Biochemist: The site on this DUF1508 domain-containing protein from Hyphomicrobiales mixes aromatic and aliphatic side chains with acidic and basic ones. How does a nanobody cover the greasy parts without stranding charged groups away from water?

The target is: MKKYPDDPGPEPRYRWRETWPNEGHEDYRAWDGDRSFGRIMLEVTGTMRTKWRWSISHIDGVKQTILPHNGWADYPRVAAAKVEDTYEQIAALNGLPINQPPRKP

The starting nanobody is: EVQLVESGGGVVQPGGSLRLSCAASGFTISSYFMYWYRQAAGIERELIAYISSNGGANYVDSVKGRFTISRDNSENTMYLQMNSLRAEDTGLYYCARLPQPRDGDLSSDALNYHWGQGTLVTVSS

Backbone model:
Amino acid sequence: MKKYPDDPGPEPRYRWRETWPNEGHEDYRAWDGDRSFGRIMLEVTGTMRTKWRWSISHIDGVKQTILPHNGWADYPRVAAAKVEDTYEQIAALNGLPINQPPRKP
Amino acid sequence: EVQLVESGGGVVQPGGSLRLSCAASGFTISSYFMYWYRQAAGIERELIAYISSNGGANYVDSVKGRFTISRDNSENTMYLQMNSLRAEDTGLYYCARLPQPRDGDLSSDALNYHWGQGTLVTVSS
Repeated sequence: MKKYPDDPGPEPRYRWRETWPNEGHEDYRAWDGDRSFGRIMLEVTGTMRTKWRWSISHIDGVKQTILPHNGWADYPRVAAAKVEDTYEQIAALNGLPINQPPRKP
Repeated sequence: EVQLVESGGGVVQPGGSLRLSCAASGFTISSYFMYWYRQAAGIERELIAYISSNGGANYVDSVKGRFTISRDNSENTMYLQMNSLRAEDTGLYYCARLPQPRDGDLSSDALNYHWGQGTLVTVSS
């Protein structure tokens, strides 16, 4: 049983792993099997410091894409949802299979 | 078992000061980013400050210059020194830590903060 209420944003449907383990960064990549498709990171400098930046990674086999490929959110789950939603739209548009089943939201 | 307990909230007049504490157990506070959020009535929690694992601090513009985040690693406790308090600073103040995935496995808790229970700050004349 969780000790705390859920954050804003849905439970992630894909696996997220630290981009730079043990380096003290809030920086995570999304994985669909062995395909990394996006990233979120906490901005630590500039005018967007304290925001979570989300972005879409290069995906092999993409002929048509959906924009935007990056943005900001106040919570990590909200940022991750943008990545996951955009990935699924791009995959559907290009007929790319989802390698790993999404987790229930 | 990760636990975070905030304390130090209270009623103060505009221009006053308070120091909030966040006592952590179940993990070593210096190994993580630690966050302060606040929540005014009727709105979602907003991030106001964090301290990185290497000690770097960041603040939203509305508190920068007035609030200072720090930690005492020997006490496993994070602090928020709040000076020049204003009515808009009224709210519940939470400390938080983001869980890290273990061994490359992601659980249903992924990207979900561990929260404390909150401590109330009321700024009124």

Numbering runs sequentially along each chain, rather than by an antibody scheme.

Structural biologist: We can compare each design with the incumbent, the best one so far. The complexes are computer models, so every structure and outcome is predicted rather than measured.

Biochemist: What comes of S to K at position 53, in CDR2, with P to A at position 99, in CDR3?

Structural biologist: That design ranks far better and becomes the incumbent. K53 rests against target G24, which serine only grazes, while A99, like the proline, hardly reaches target Y28. The pose shifts, and although some contacts go, binder Q100 gains a hydrogen bond to target Y28 and binder R102 a salt bridge to target E18. Removing proline may let the loop settle differently, but neither mutation can take the credit alone.

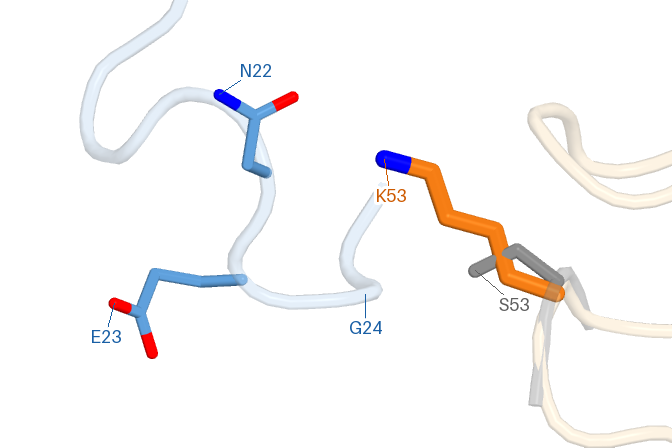
S to K at position 53 near target N22, E23 and G24, with the old side chain gray, the new one orange and target residues blue. These views use one predicted model apiece and draw its polar contacts as dashes; the description keeps to bonds found in a majority of the models.

Biochemist: And A to L at position 110, in CDR3?

Structural biologist: It ranks far worse. Leucine keeps the backbone hydrogen bond to target R77 and adds packing against target P12 and W16, but neighboring binder D109 loses its contacts with target R15 and R103. The extra bulk probably displaces the loop.

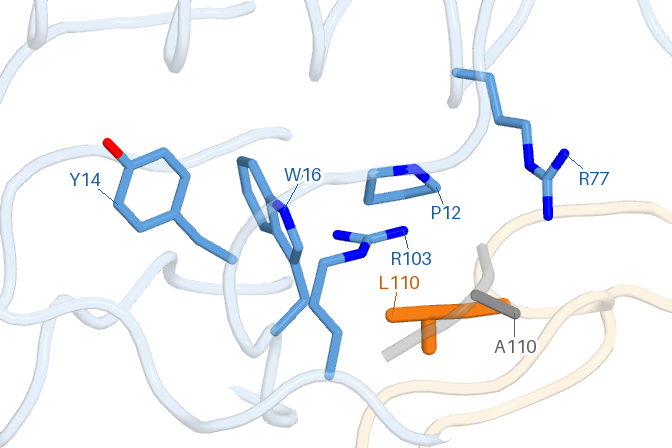
A to L at position 110, with target P12, W16, R77 and R103.

Biochemist: What about Y to E at position 35, in CDR1, with L to W at position 111, in CDR3?

Structural biologist: The pair ranks far worse, and the model cannot place the binder reliably. In the incumbent, Y35 hydrogen-bonds to target E26, and L111 nestles among target P12, W16, Y28 and I40. An acid facing an acid, or an oversized ring in that hollow, could be responsible.

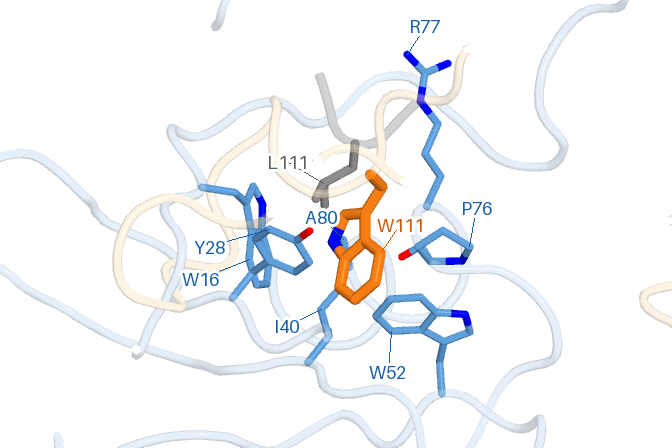
L to W at position 111, overlaid on the incumbent's pose, with target W16, Y28, I40 and W52.

Biochemist: How does Y to W at position 113, in CDR3, fare?

Structural biologist: It ranks better, so the incumbent now carries K53, A99 and W113. Tryptophan preserves the backbone hydrogen bond to target D7 and the contact with target P76, and also lies against D7. Its broader ring plausibly covers this patch more fully. Elsewhere, binder L111 gains contact with target R77.

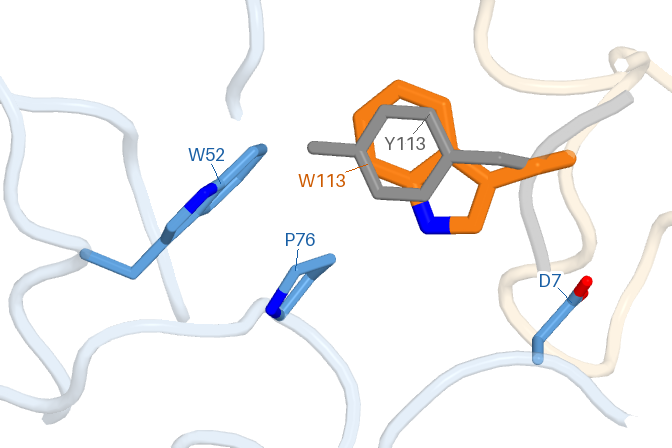
Y to W at position 113, with target D7, W52 and P76.

Biochemist: Take N to D at position 58, in CDR2, with Q to T at position 100, in CDR3.

Structural biologist: Together they rank far worse. D58 forms a salt bridge with target R49 but gives up asparagine's hydrogen bond to the target V44 backbone. T100 still touches target E18 but no longer bonds to target Y28. The new charge pair apparently fails to make up for what the amides provide.

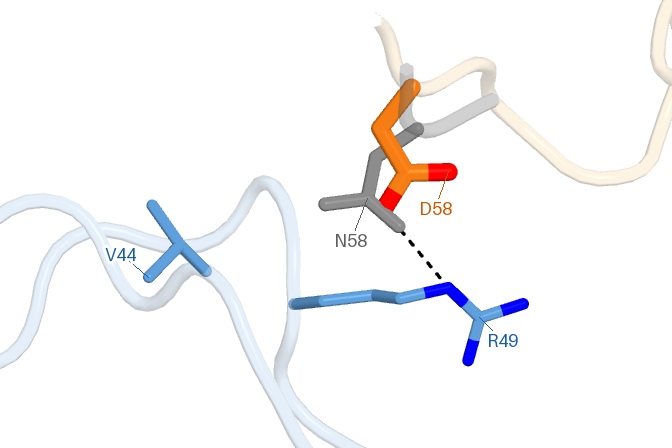
N to D at position 58, with target V44 and R49.

Biochemist: What happens with Y to H at position 35 and Y to V at position 50, in CDR2?

Structural biologist: This ranks far worse than the incumbent. H35 touches target E26 without tyrosine's hydrogen bond or its contact with target L42. Y50 spreads over target L42, V44 and T50, whereas V50 merely brushes target G24 in a shifted pose. Both mutations withdraw cover from L42, which may explain the drop.

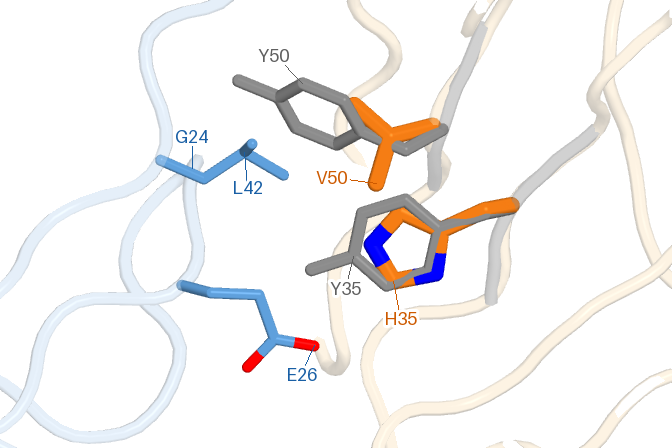
Y to V at position 50 and Y to H at position 35, with the old binder overlaid on the new pose, near target G24, E26 and L42.

Biochemist: And Y to F at position 35?

Structural biologist: It ranks about the same, and the incumbent keeps tyrosine. The hydrogen bond to target E26 disappears while the ring stays against target L42, suggesting that the ring matters more than the hydroxyl.

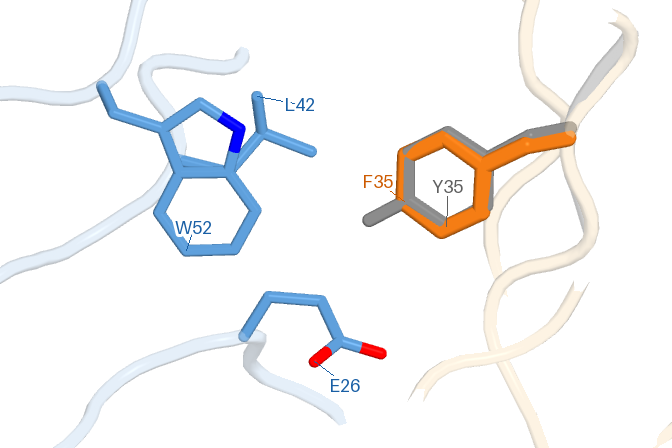
Y to F at position 35, with target E26, L42 and W52.

Biochemist: What does Y to N at position 50 do?

Structural biologist: The design ranks far worse. Asparagine scarcely reaches target L42, and loses both the packing against target V44 and T50 and the hydrogen bonds to the target backbone at E43 and R49. A short polar side chain seems unable to span this largely nonpolar surface.

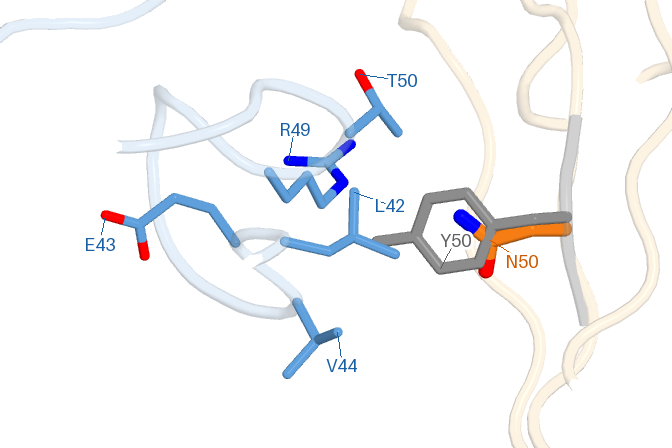
Y to N at position 50, with target L42, E43, V44, R49 and T50.

Biochemist: Within CDR3, how about R to D at position 102 with A to P at position 110?

Structural biologist: That combination ranks far worse. Arginine's salt bridge to target E18 and hydrogen bond to target N22 vanish, and aspartate finds no lasting partner. P110 adds contacts with target W16 and R103, but binder D109 loses its backbone pairing with target W16. Either mutation could contribute, though the disturbance at D109 recalls the design with leucine at 110.

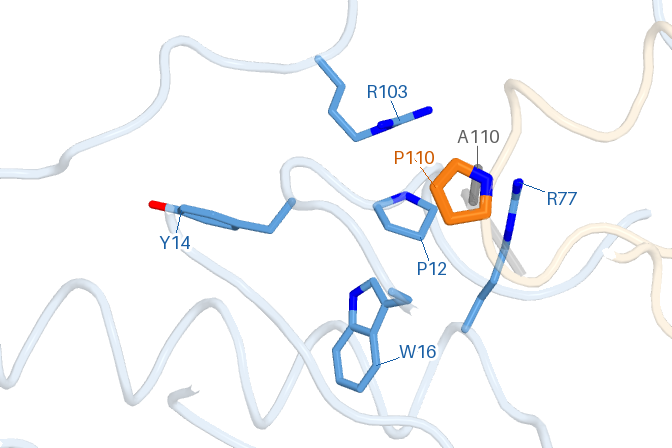
A to P at position 110, with target P12, W16, R77 and R103.

Biochemist: Suppose N to D at position 58 comes with L to A at position 111.

Structural biologist: It ranks far worse, with no trustworthy pose to inspect. Alanine would presumably leave the hollow by target W16 and Y28 underfilled. Aspartate also lacks asparagine's hydrogen-bond donor, so the blame cannot be assigned.

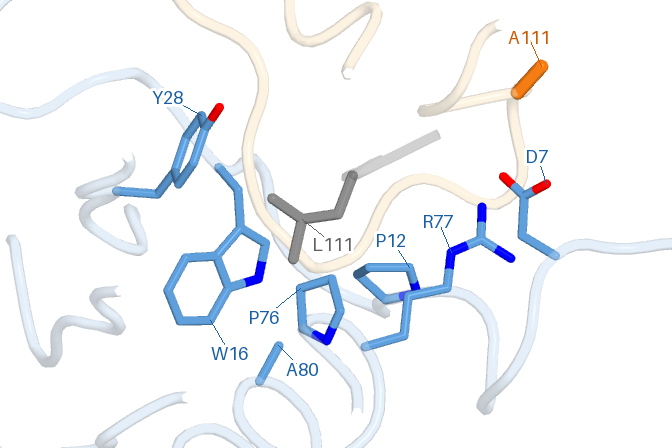
L to A at position 111, overlaid on the incumbent's pose, with target P12, W16, Y28 and R77.

Biochemist: And A to T at position 110 with L to K at position 111?

Structural biologist: This also ranks far worse, and the binder's placement is uncertain. Judging from the incumbent, lysine would bring a charge into leucine's hydrophobic seat, close to the positive target R77. Threonine might also crowd the spot where alanine meets target P12.

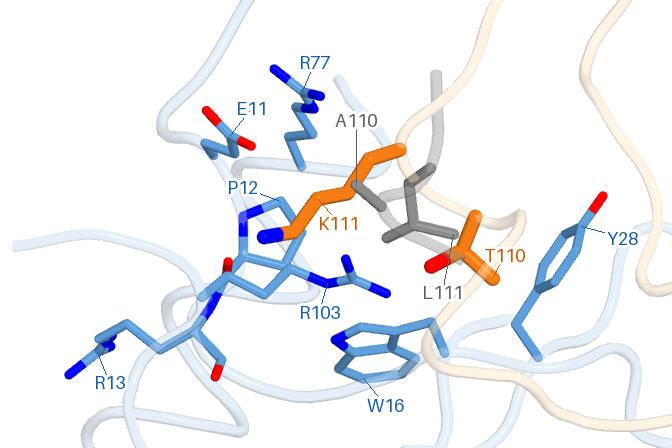
L to K at position 111 and A to T at position 110, overlaid on the incumbent's pose, with target P12, W16, Y28 and R77.

Biochemist: Where does Y to S at position 35 with R to L at position 102 land?

Structural biologist: It ranks far worse. No dependable complex emerges, so I can only infer a cause: serine is probably too small to replace the ring against target L42, and leucine cannot reproduce arginine's polar bonds to target E18 and N22.

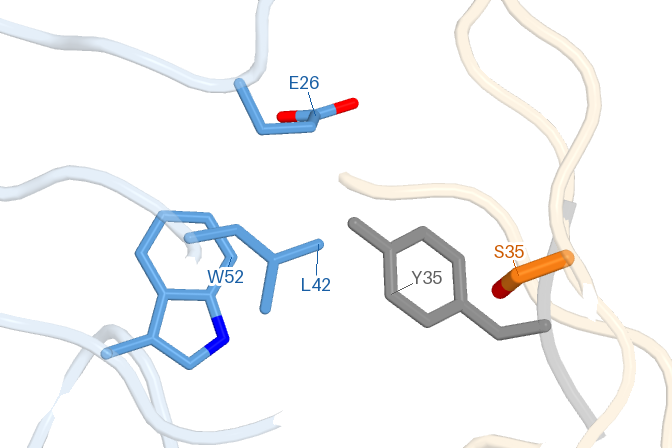
Y to S at position 35, with target E26, L42 and W52.

Biochemist: What of D to P at position 109 with N to G at position 112, both in CDR3?

Structural biologist: They rank far worse, leaving the pose unresolved. In the incumbent, D109 pairs backbone to backbone with target W16 and forms a salt bridge with target R103, while N112 hydrogen-bonds to target R77. Proline has neither a backbone NH nor a charge, and glycine adds flexibility, so the loop may lose its shape.

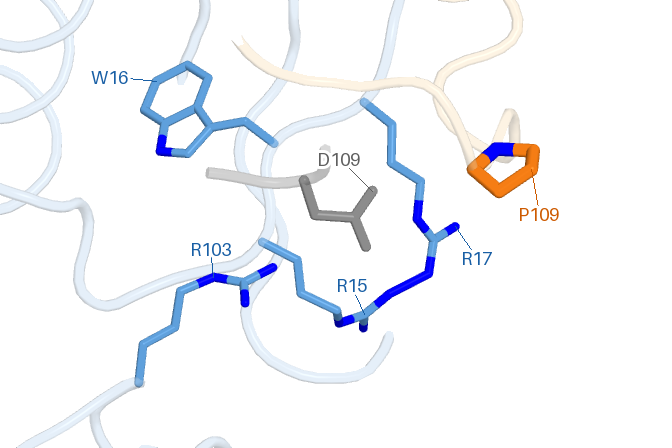
D to P at position 109, overlaid on the incumbent's pose, with target R15, W16, R17 and R103.

Biochemist: How about R to D at position 102 with N to A at position 112?

Structural biologist: The ranking is essentially unchanged, and the incumbent stays. D102 again lets go of target E18 and N22, and A112 trades the hydrogen bond to target R77 for contact with target Y4. Binder R45 gains a salt bridge to target D6, which may compensate. Neither original side chain looks essential, which points toward proline at 110 as the trouble in the earlier design containing D102.

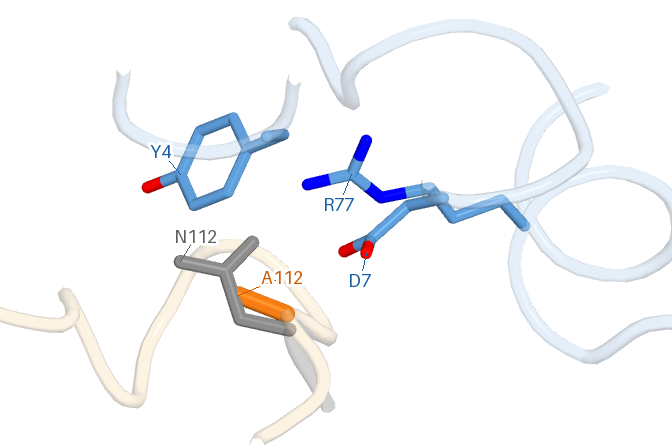
N to A at position 112, with target Y4, D7 and R77.

Biochemist: And Y to F at position 50?

Structural biologist: It ranks roughly level with the incumbent and is not carried forward. Phenylalanine cannot make tyrosine's hydrogen bonds to the target backbone, yet still covers target L42, V44 and T50. Set beside valine and asparagine, it suggests that aromatic coverage is what counts here.

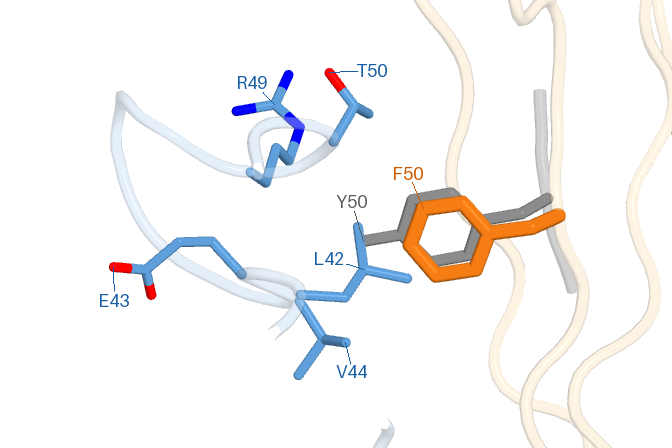
Y to F at position 50, with target L42, E43, V44, R49 and T50.

Biochemist: What follows from Q to G at position 100 with A to L at position 110?

Structural biologist: That design ranks far worse. Glycine gives up glutamine's contacts with target E18 and Y28. L110 retains the backbone bond to target R77 but leans on target E11 instead of P12. Leucine alone already hurts an earlier incumbent, so glycine's share is unclear.

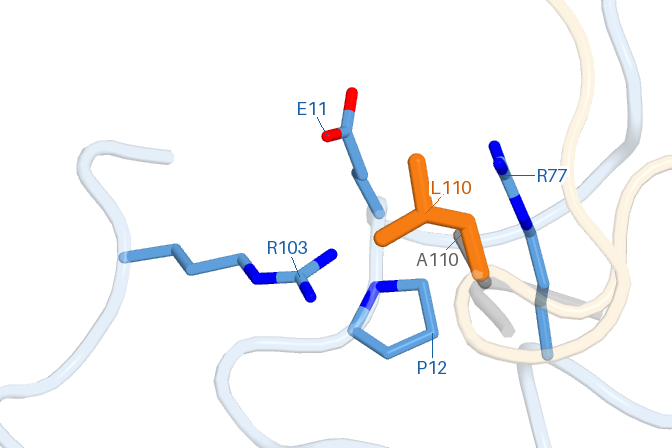
A to L at position 110, with target E11, P12, R77 and R103.

Biochemist: How does Q to M at position 100 compare?

Structural biologist: Methionine ranks far worse. It is similar in size and still lies against target E18, but the hydrogen bond to target Y28 is gone. Further along the loop, binder D109 and A110 lose their backbone bonds to target W16 and R77, respectively. Glutamine's amide may therefore help hold CDR3 in register.

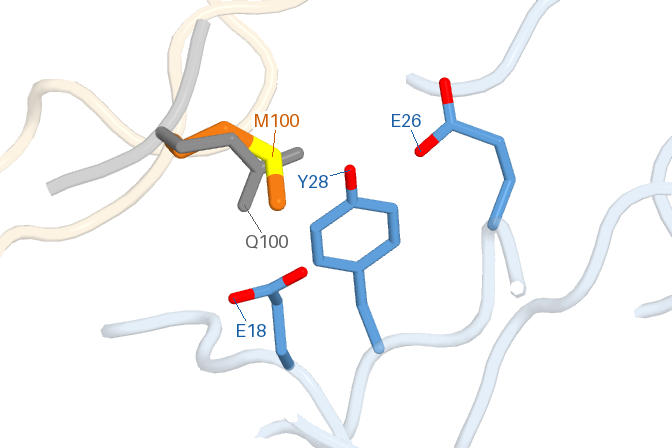
Q to M at position 100, with target E18, E26 and Y28.

Biochemist: And F to Q at position 33, in CDR1?

Structural biologist: It ranks far worse. Phenylalanine stretches across target G24, H25, E26, L42 and V44, while glutamine keeps only E26. Binder Y50 also loses its hydrogen bonds to the target backbone. A flexible polar chain seems a poor substitute for a flat ring here.

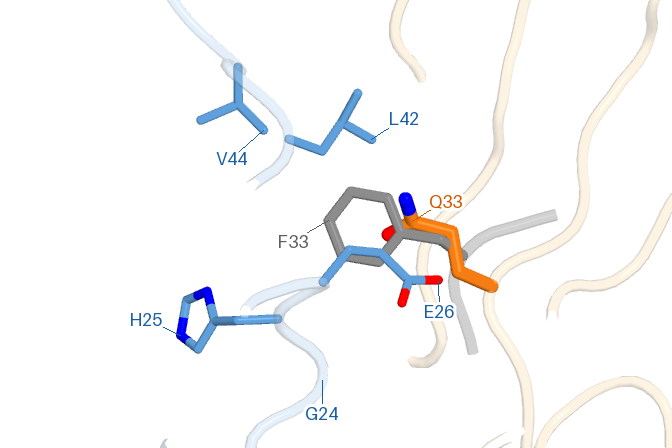
F to Q at position 33, with target G24, H25, E26, L42 and V44.

Biochemist: Which design is best overall?

Structural biologist: The one combining S to K at position 53, P to A at position 99 and Y to W at position 113. It ranks far better than the start, and its interface is predicted with confidence.

Its sequence is: EVQLVESGGGVVQPGGSLRLSCAASGFTISSYFMYWYRQAAGIERELIAYISKNGGANYVDSVKGRFTISRDNSENTMYLQMNSLRAEDTGLYYCARLAQPRDGDLSSDALNWHWGQGTLVTVSS

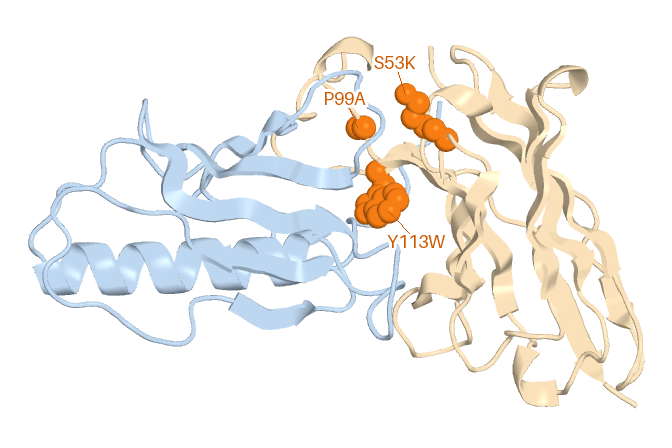
The whole final complex, with the target pale blue, the binder pale orange and side chains that differ from the start as orange spheres.

Biochemist: So what does this target want from a binder?

Structural biologist: The predictions favor aromatic rings at binder positions 33, 35 and 50, gathered around target L42. Tyrosine or phenylalanine serves at 35 or 50, whereas designs with smaller or more polar replacements in this cluster rank far worse.

In CDR3, they favor glutamine at 100 to bond with target Y28, a small alanine at 110 and tryptophan at 113 against target D7 and P76. Leucine at 111, in the hollow by target W16 and Y28, also looks preferred, as do binder D109, N58 and the combination of K53 with A99, though that evidence comes only from paired mutations. Binder positions 102 and 112 appear more forgiving.

They argue against bulk at 110 and, less directly, against proline at 109 or 110 and a change of size or charge at 111. An added contact is not expected to improve binding when it unseats the neighboring loop.